What a Helical Minibinder Needs Against an AsnC Family Regulator

The target is a putative AsnC family transcriptional regulator from Sphingomonadales, and its sequence is: MTQSFNFDATDRSIVELLRQNGRATNQQIAETLGLTATTVSSRIKRMEDANQLRVVAVSDFAAHGFNFLMEVAIEVDGRPASEVGEELAGFPEVFAVHLVTGRYDIDMLVALKDFDDLSHLLLDKFSKISGIRSMTPAIVVDIIKYQFDIAPIEG
The binder we begin from, a minibinder of 64 residues, is: MEEMLKKAEEMKETFKEKGKSRIEKIMESFIRSLENLSDNSEERLKEFYKQIFENFKEYEELLQ

Predicted starting complex, target first:
Amino acid sequence: MTQSFNFDATDRSIVELLRQNGRATNQQIAETLGLTATTVSSRIKRMEDANQLRVVAVSDFAAHGFNFLMEVAIEVDGRPASEVGEELAGFPEVFAVHLVTGRYDIDMLVALKDFDDLSHLLLDKFSKISGIRSMTPAIVVDIIKYQFDIAPIEG
Amino acid sequence: MEEMLKKAEEMKETFKEKGKSRIEKIMESFIRSLENLSDNSEERLKEFYKQIFENFKEYEELLQ
Repeated sequence: MTQSFNFDATDRSIVELLRQNGRATNQQIAETLGLTATTVSSRIKRMEDANQLRVVAVSDFAAHGFNFLMEVAIEVDGRPASEVGEELAGFPEVFAVHLVTGRYDIDMLVALKDFDDLSHLLLDKFSKISGIRSMTPAIVVDIIKYQFDIAPIEG
Repeated sequence: MEEMLKKAEEMKETFKEKGKSRIEKIMESFIRSLENLSDNSEERLKEFYKQIFENFKEYEELLQ
């Protein structure tokens, strides 16, 4: 269920602290803003449930136990790419799924702890999705910049 | 597969010598996983690993 929210001043302050430090804990945010950790947690969850905030998805993979990123480009055949993309998005290792124009139909970002996790992901999870014609990997060798602005998603 | 492992170890040493500690660690994980691959492993998995191997090789060439 999608809800439309207007951010209040407290919500904006929480978002700004997260923009400055994506690793900020609810307790650290609460201490800075003079709130309780429970209040911060509920505000963040409300914004996430309304698709107005994505926290921690990109800023520090090592802190979440992931050791490298892989970009995977996908050709889809015989199905709507949106359906394949939604199935891919259901896996916790998949951090971003984009429907794209051009040579490929889907571009996705996969975070991995090691290559044994990759073989499991390919053989036991991705292989069960119908309509994938090809997957083309690229190892992320360095991250020059990631920046995600938090934007309201109306609807 | 033994030839690919030998080349992967050589590339890992190149990444170490060039000060690329993150990609060296990634290569170390790749090598361990590649050692567990067999002729009986799924062809899709073997082909995906071959593509990844070629990607490392291209990156090594950029560092030369």
Every structure and every binding outcome here is computed; none has been measured in the laboratory.

The first candidate carries two mutations in the binder's third helix, Leu45Gln and Tyr59Pro. In the starting design, Leu45 rests against Ser119 and Leu123 on a target helix, and Tyr59 covers Val141 in a target loop. The candidate is far inferior by the score, so the starting design remains the running best. The model no longer settles on a clear binding arrangement, so there are no new contacts to read. A likely reason is that proline disrupts a helix, though glutamine's polarity beside Leu123 may also cost something.

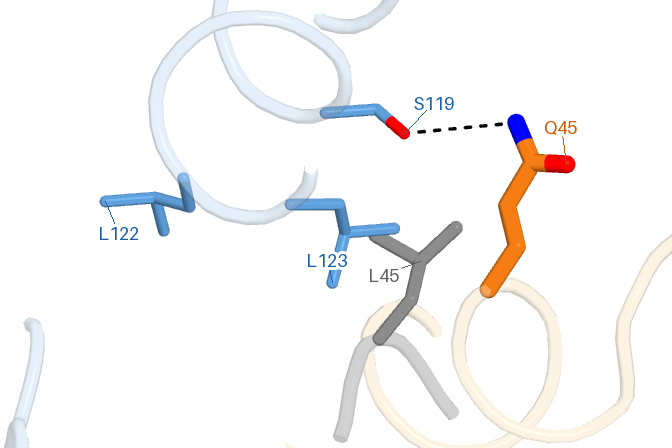
Close-up of Leu45Gln with target residues Ser119, Leu122 and Leu123; the old side chain is gray, the new one orange and the target blue. Only one of the repeated predictions is pictured each time, with dashes for its possible hydrogen bonds; the discussion ignores those that don't recur across predictions.

Next come Ser33Lys, in helix 2, and Phe56Ile, in helix 3. Ser33 touches the target's Phe115 and hydrogen-bonds to Asp116, while Phe56 only grazes Ile139. By the score this candidate is level with the running best, which stays as it is. Lys33 keeps Phe115, forms a salt bridge with Asp116 and adds a hydrogen bond to Ser119. Ile56 has no lasting contact, and elsewhere Ser29 loses its hydrogen bond to the backbone of Phe115. Perhaps the gain in charge pairing is offset by such losses.

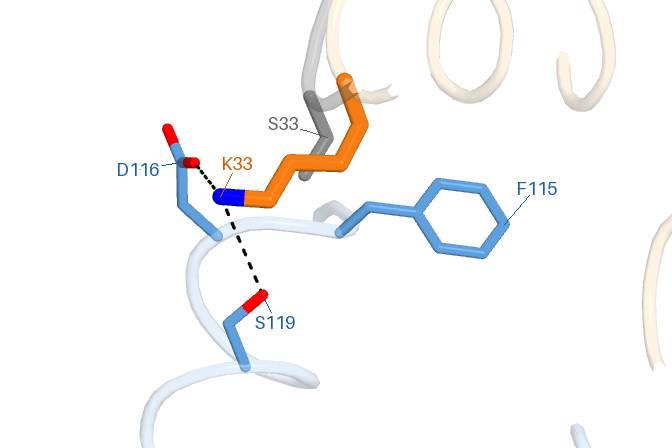
Close-up of Ser33Lys with target residues Phe115, Asp116 and Ser119.

The third candidate combines Arg22Asn, Phe30Ile, Leu45Arg and Asn55Met. In the running best, Arg22 lies at the edge near Asp142, Phe30 sits on Phe115, Leu45 holds Ser119 and Leu123, and Asn55 hydrogen-bonds to the backbone of Pro137. The result is inferior by the score, and none of the four is kept. Arg45 does find partners: a hydrogen bond to Ser119, a salt bridge with Asp124 and contact with Leu123. Ile30 still meets Phe115, and Met55 now touches Ile139. But the backbone hydrogen bond to Pro137 is gone, and the binder's Phe48 loses Met70 and Met135. Those losses may outweigh the new polar contacts, though no single mutation can be blamed.

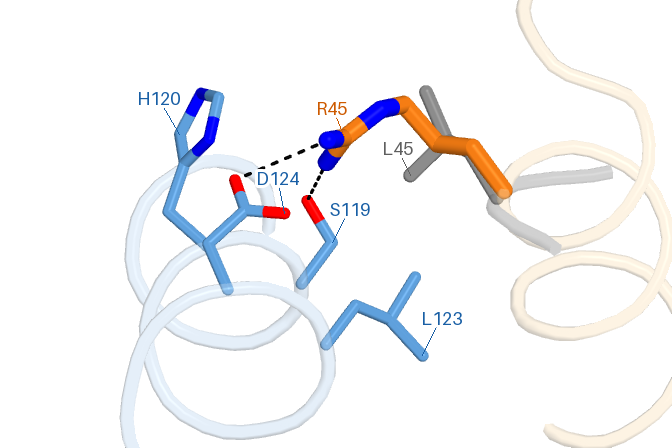
Close-up of Leu45Arg, with the old binder laid onto the new pose, and target residues Ser119, His120, Leu123 and Asp124.

Now Leu45Ser is paired with Phe48Trp. Leu45 has the contacts we have met; Phe48, one turn further along helix 3, fills a greasy pocket made by Met70, Leu118, Leu122, Met135 and Pro137. This candidate is inferior by the score, and the running best is unchanged. Trp48 reaches all five of those target residues, whereas Ser45 has only marginal contact with its neighbors. The small, polar serine is therefore the likelier weak point, but the pair isn't separated.

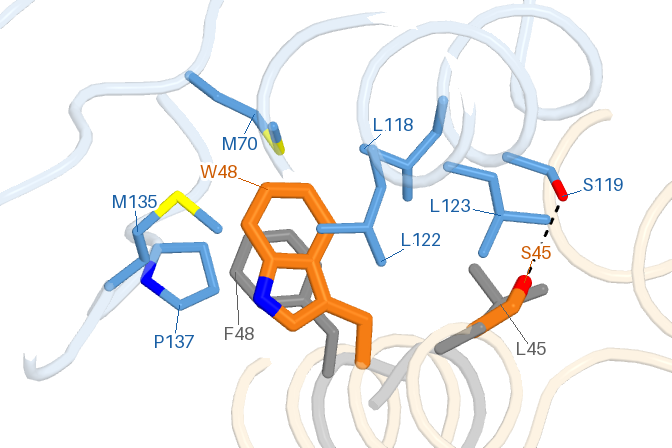
Close-up of Phe48Trp and Leu45Ser with target residues Met70, Leu118, Ser119, Leu122, Leu123, Met135 and Pro137.

The next four mutations are Ile26Ala, Ser33Gly, Phe48Val and Phe56Trp. Ile26, in helix 2, sits against Phe68 and Phe115; Ser33, Phe48 and Phe56 play the roles already described. The candidate is far inferior by the score and is set aside. No dependable pose emerges. Alanine and valine are both smaller than what they replace, so lost hydrophobic contact is a reasonable inference, and glycine may loosen the helix as well.

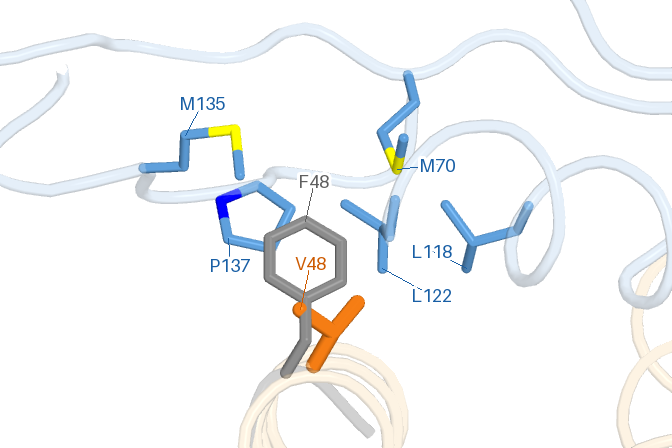
Close-up of Phe48Val with target residues Met70, Leu118, Leu122, Met135 and Pro137.

Then we have Phe30Asp, Gln51Phe, Ile52Val and Tyr59Arg. Phe30 lies on Phe115, Gln51 on Pro137, Ile52 on Phe115, Pro137 and Ile139, and Tyr59 on Val141. By the score the candidate is far inferior, and nothing carries forward. Again the binding arrangement is unclear. Asp30 and Arg59 would each place a charge against a hydrophobic target residue, which probably hurts, but four changes at once leave the shares unknown.

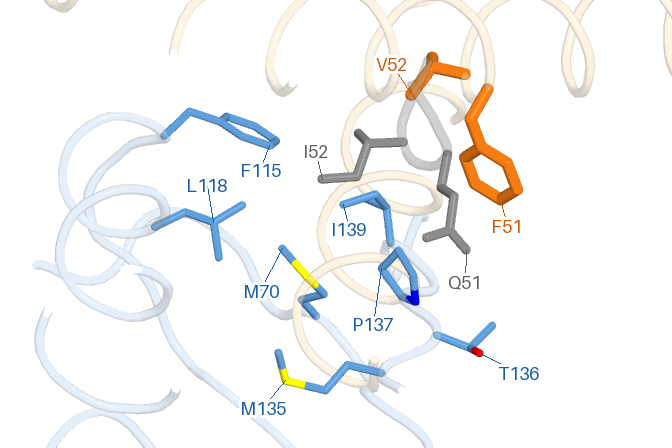
Close-up of Ile52Val and Gln51Phe, with the variant laid onto the earlier design's pose, and target residues Met70, Phe115, Leu118, Met135, Thr136, Pro137 and Ile139.

A milder candidate has Glu42Asp, in the loop before helix 3, and Phe56Met. Glu42 leans on Leu123, and Phe56 is at the margin near Ile139. The score can hardly tell this candidate from the running best, which is retained. Asp42 keeps the contact with Leu123, and Met56 makes a fuller one with Ile139. Aspartate has the same charge as glutamate and is only slightly shorter, so a small effect is unsurprising.

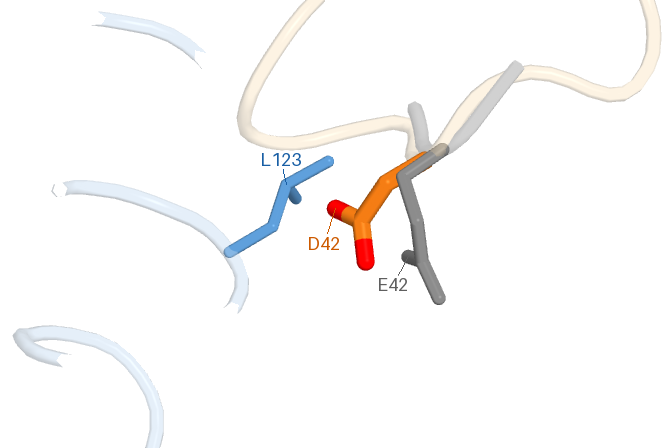
Close-up of Glu42Asp with target residue Leu123.

The following candidate brings Arg22Lys, Leu45Phe, Asn55Lys and Tyr59Val. The old residues lie near Asp142, against Ser119 and Leu123, on the backbone of Pro137 through a hydrogen bond, and against Val141, in that order. It is far inferior by the score, so the running best stands. No clear pose is available, and the contacts can't say which mutation matters most. Phenylalanine at 45 is at least as greasy as leucine, so polarity can't be the complaint there; its larger size might be.

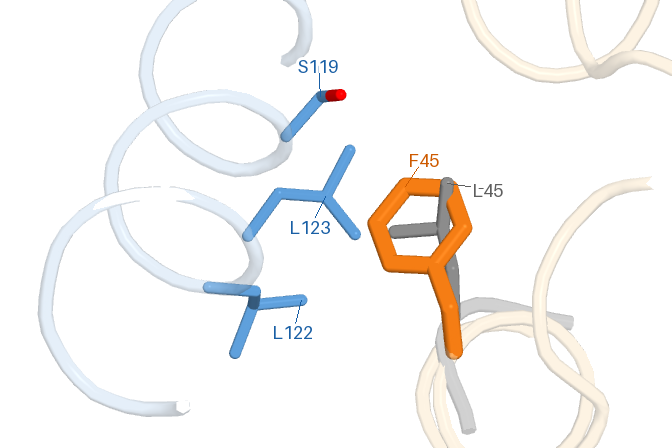
Close-up of Leu45Phe with target residues Ser119, Leu122 and Leu123.

Glu42Asp returns, this time with Tyr49Trp. Tyr49, in helix 3, touches Phe115 and hydrogen-bonds to its backbone. This candidate is superior by the score, and both mutations are carried forward. Trp49 gives up the hydrogen bond but spreads over Phe115, Leu118, Ser119 and Leu122, a larger aromatic surface on a mostly hydrophobic patch. Ser33 loses its hydrogen bond to Asp116 along the way. Since Glu42Asp made little difference in its earlier pairing, tryptophan is the probable source of the gain, though it is never tested alone.

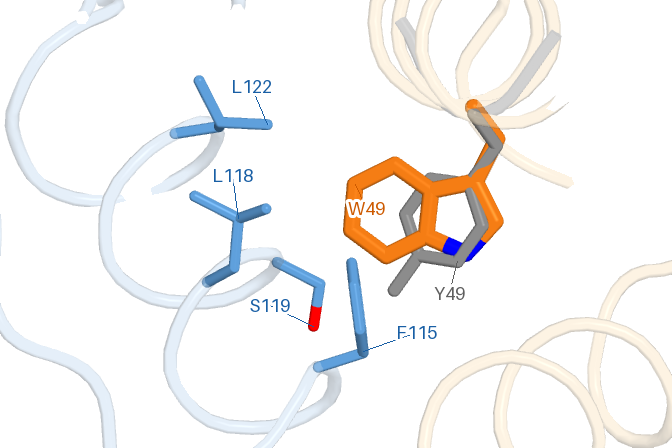
Close-up of Tyr49Trp with target residues Phe115, Leu118, Ser119 and Leu122.

On this new background come Lys25Ser, Phe30Tyr, Arg44Asn and Phe48Leu. Lys25 and Arg44 are peripheral, near Asn67 and Ser127; Phe30 and Phe48 hold their usual places. The candidate is far inferior by the score and is dropped. Tyr30 keeps Phe115 and Asn44 gains Leu123, but Leu48 now meets Ser119, Leu122 and Leu123, and no longer Met70, Leu118, Met135 or Pro137. A smaller side chain without the aromatic ring plausibly fills that pocket poorly.

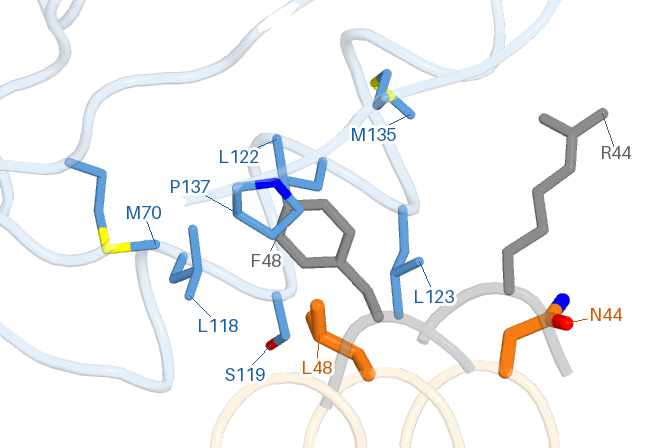
Close-up of Phe48Leu and Arg44Asn with target residues Met70, Leu118, Ser119, Leu122, Leu123, Met135 and Pro137.

Ala8Ser and Gln51Met follow. Ala8, in helix 1, is away from the target; Gln51 lies against Pro137 and hydrogen-bonds to the backbone of Met135. The outcome is a near tie by the score, and the running best keeps its alanine and glutamine. Met51 holds Pro137 but not the hydrogen bond. Added hydrophobic character may roughly repay the lost polar contact.

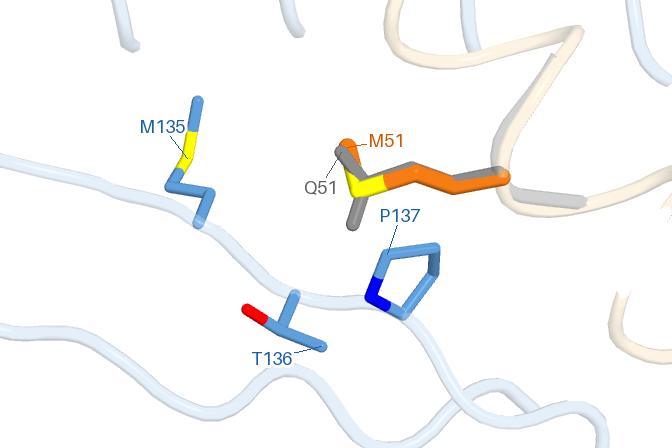
Close-up of Gln51Met with target residues Met135, Thr136 and Pro137.

Gln51Met appears again, now beside Lys25Arg, Ser29Asn and Asn36Lys. Ser29 touches Phe115 and hydrogen-bonds to its backbone, Lys25 is at the edge near Asn67, and Asn36 touches nothing. This candidate is superior by the score, and all four mutations join the running best. Asn29 keeps both of serine's interactions and adds Asp114. Lys36 forms a salt bridge with Asp116, while Arg25 has no settled contact. The new pairing of opposite charges may well help, but the credit belongs to the group.

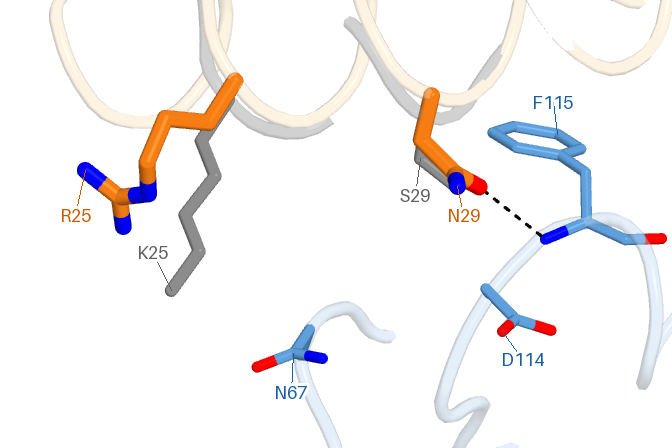
Close-up of Ser29Asn and Lys25Arg with target residues Asn67, Asp114 and Phe115.

Lys6Arg and Lys12Leu both fall in helix 1, where neither lysine contacts the target. The score puts this candidate level with the running best, which is not replaced. Arg6 and Leu12 make no contact either, which fits the flat result.

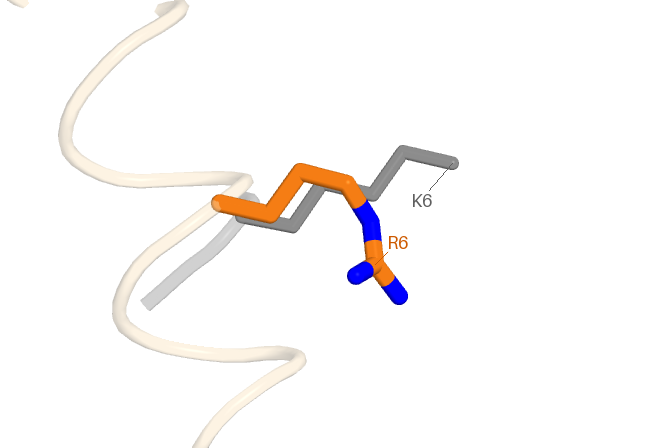
Close-up of Lys6Arg, where no target residue is close enough to be drawn.

The next set is Met11Val, Arg22Asn, Ile23Val and Glu60Ser. Met11 and Glu60 are clear of the target, Arg22 is marginal near Ile143, and Ile23 rests on Val141. The candidate is superior by the score, and all four mutations are kept. Asn22 now hydrogen-bonds to the backbone of Val141, Val23 preserves the contact with that residue, and Arg25 gains a hydrogen bond to the backbone of Asn67. These added polar contacts are a plausible reason, though the four changes aren't separated.

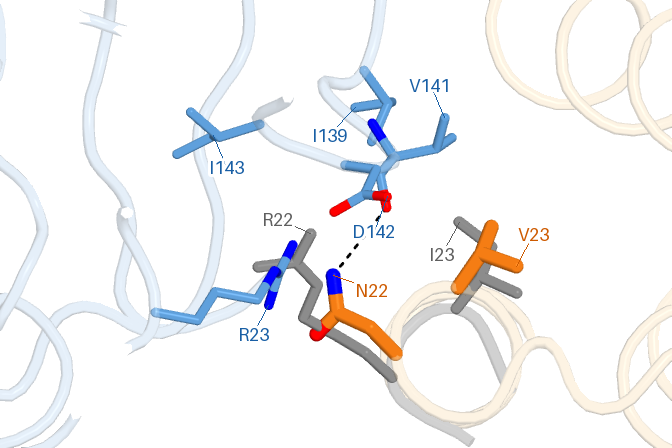
Close-up of Arg22Asn and Ile23Val with target residues Arg23, Ile139, Val141, Asp142 and Ile143.

Ile26Glu, Phe30Leu, Lys36Leu and Phe48Leu come next. They replace the contact with Phe68 and Phe115, the one with Phe115, the salt bridge with Asp116 and the filler of the Met70 pocket. By the score the candidate is far inferior, and the running best holds. The pose is not clear enough to interpret. Glutamate would put a charge beside two phenylalanines, and leucine at 36 can't pair with Asp116, so both are suspects.

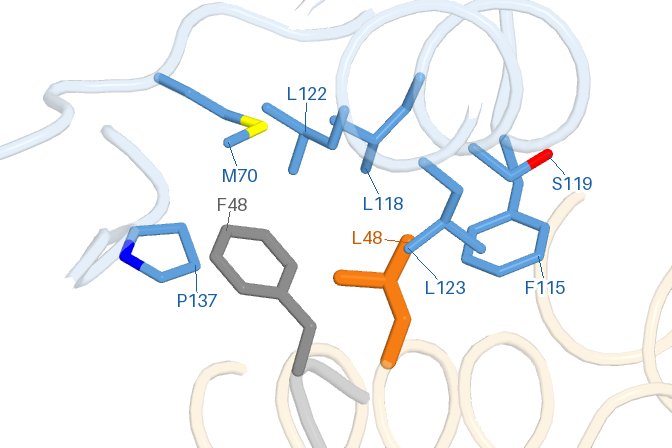
Close-up of Phe48Leu with target residues Met70, Phe115, Leu118, Ser119, Leu122, Leu123 and Pro137.

Last we have Lys36Ile, Leu45Ile, Met51Gln and Phe56Met. Lys36 pairs with Asp116, Leu45 holds Ser119 and Leu123, Met51 lies on Pro137, and Phe56 is now firmly against Ile139. This candidate is inferior by the score, and the running best is unchanged. Ile45, Gln51 and Met56 all retain their neighbors, and Ile45 even adds Leu122. Ile36, however, only skims Asp116, and Asn22 loses its hydrogen bond to Val141. The missing salt bridge is a likely contributor.

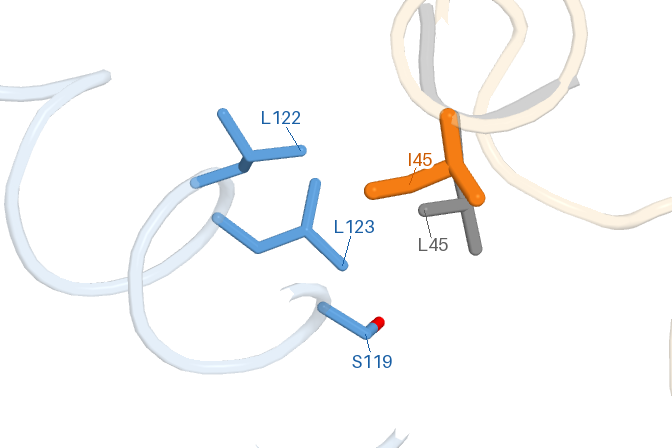
Close-up of Leu45Ile with target residues Ser119, Leu122 and Leu123.

The overall best is therefore the candidate with Met11Val, Arg22Asn, Ile23Val and Glu60Ser, built on the two earlier improvements. It is far superior to the starting design by the score, and its sequence is: MEEMLKKAEEVKETFKEKGKSNVERIMENFIRSLEKLSDNSDERLKEFWKMIFENFKEYSELLQ

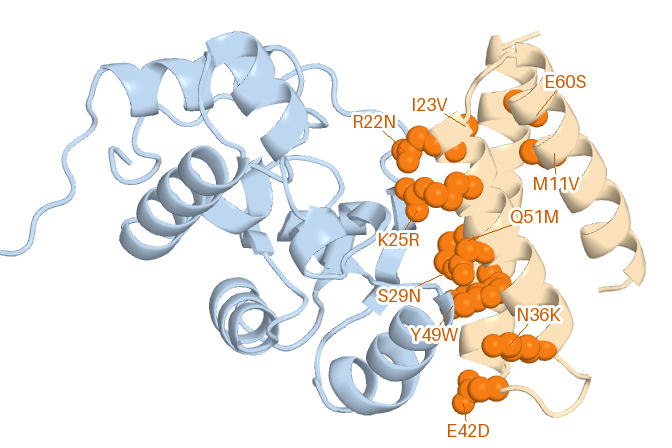
The whole final complex, with the target pale blue, the binder pale orange and the side chains that differ from the start shown as orange spheres.

So what does this target want from a binder? The predictions favor a hydrophobic core on helix 3. Position 48 wants a phenylalanine in the pocket of Met70, Leu118, Leu122, Met135 and Pro137; leucine and valine appear only in far inferior candidates, and tryptophan fits but comes in an inferior pair. Position 45 favors leucine, since five replacements, polar and greasy alike, all sit in losing candidates, always with company. Position 49 favors a broad aromatic, tryptophan, over Phe115 and Leu118.

On helix 2, keep Ile26 and Phe30 against Phe115, and avoid charge there. Around this core, polar groups seem useful where they have a partner: lysine at 36 for Asp116, and asparagine at 22, 29 and 55 for backbone hydrogen bonds. Positions 51 and 56 look more forgiving, with methionine tolerated at both. Avoid proline within the helices, and expect little from helix 1, which stays clear of the target. Most of these mutations traveled in groups, so treat each lesson as a good first guess to test singly.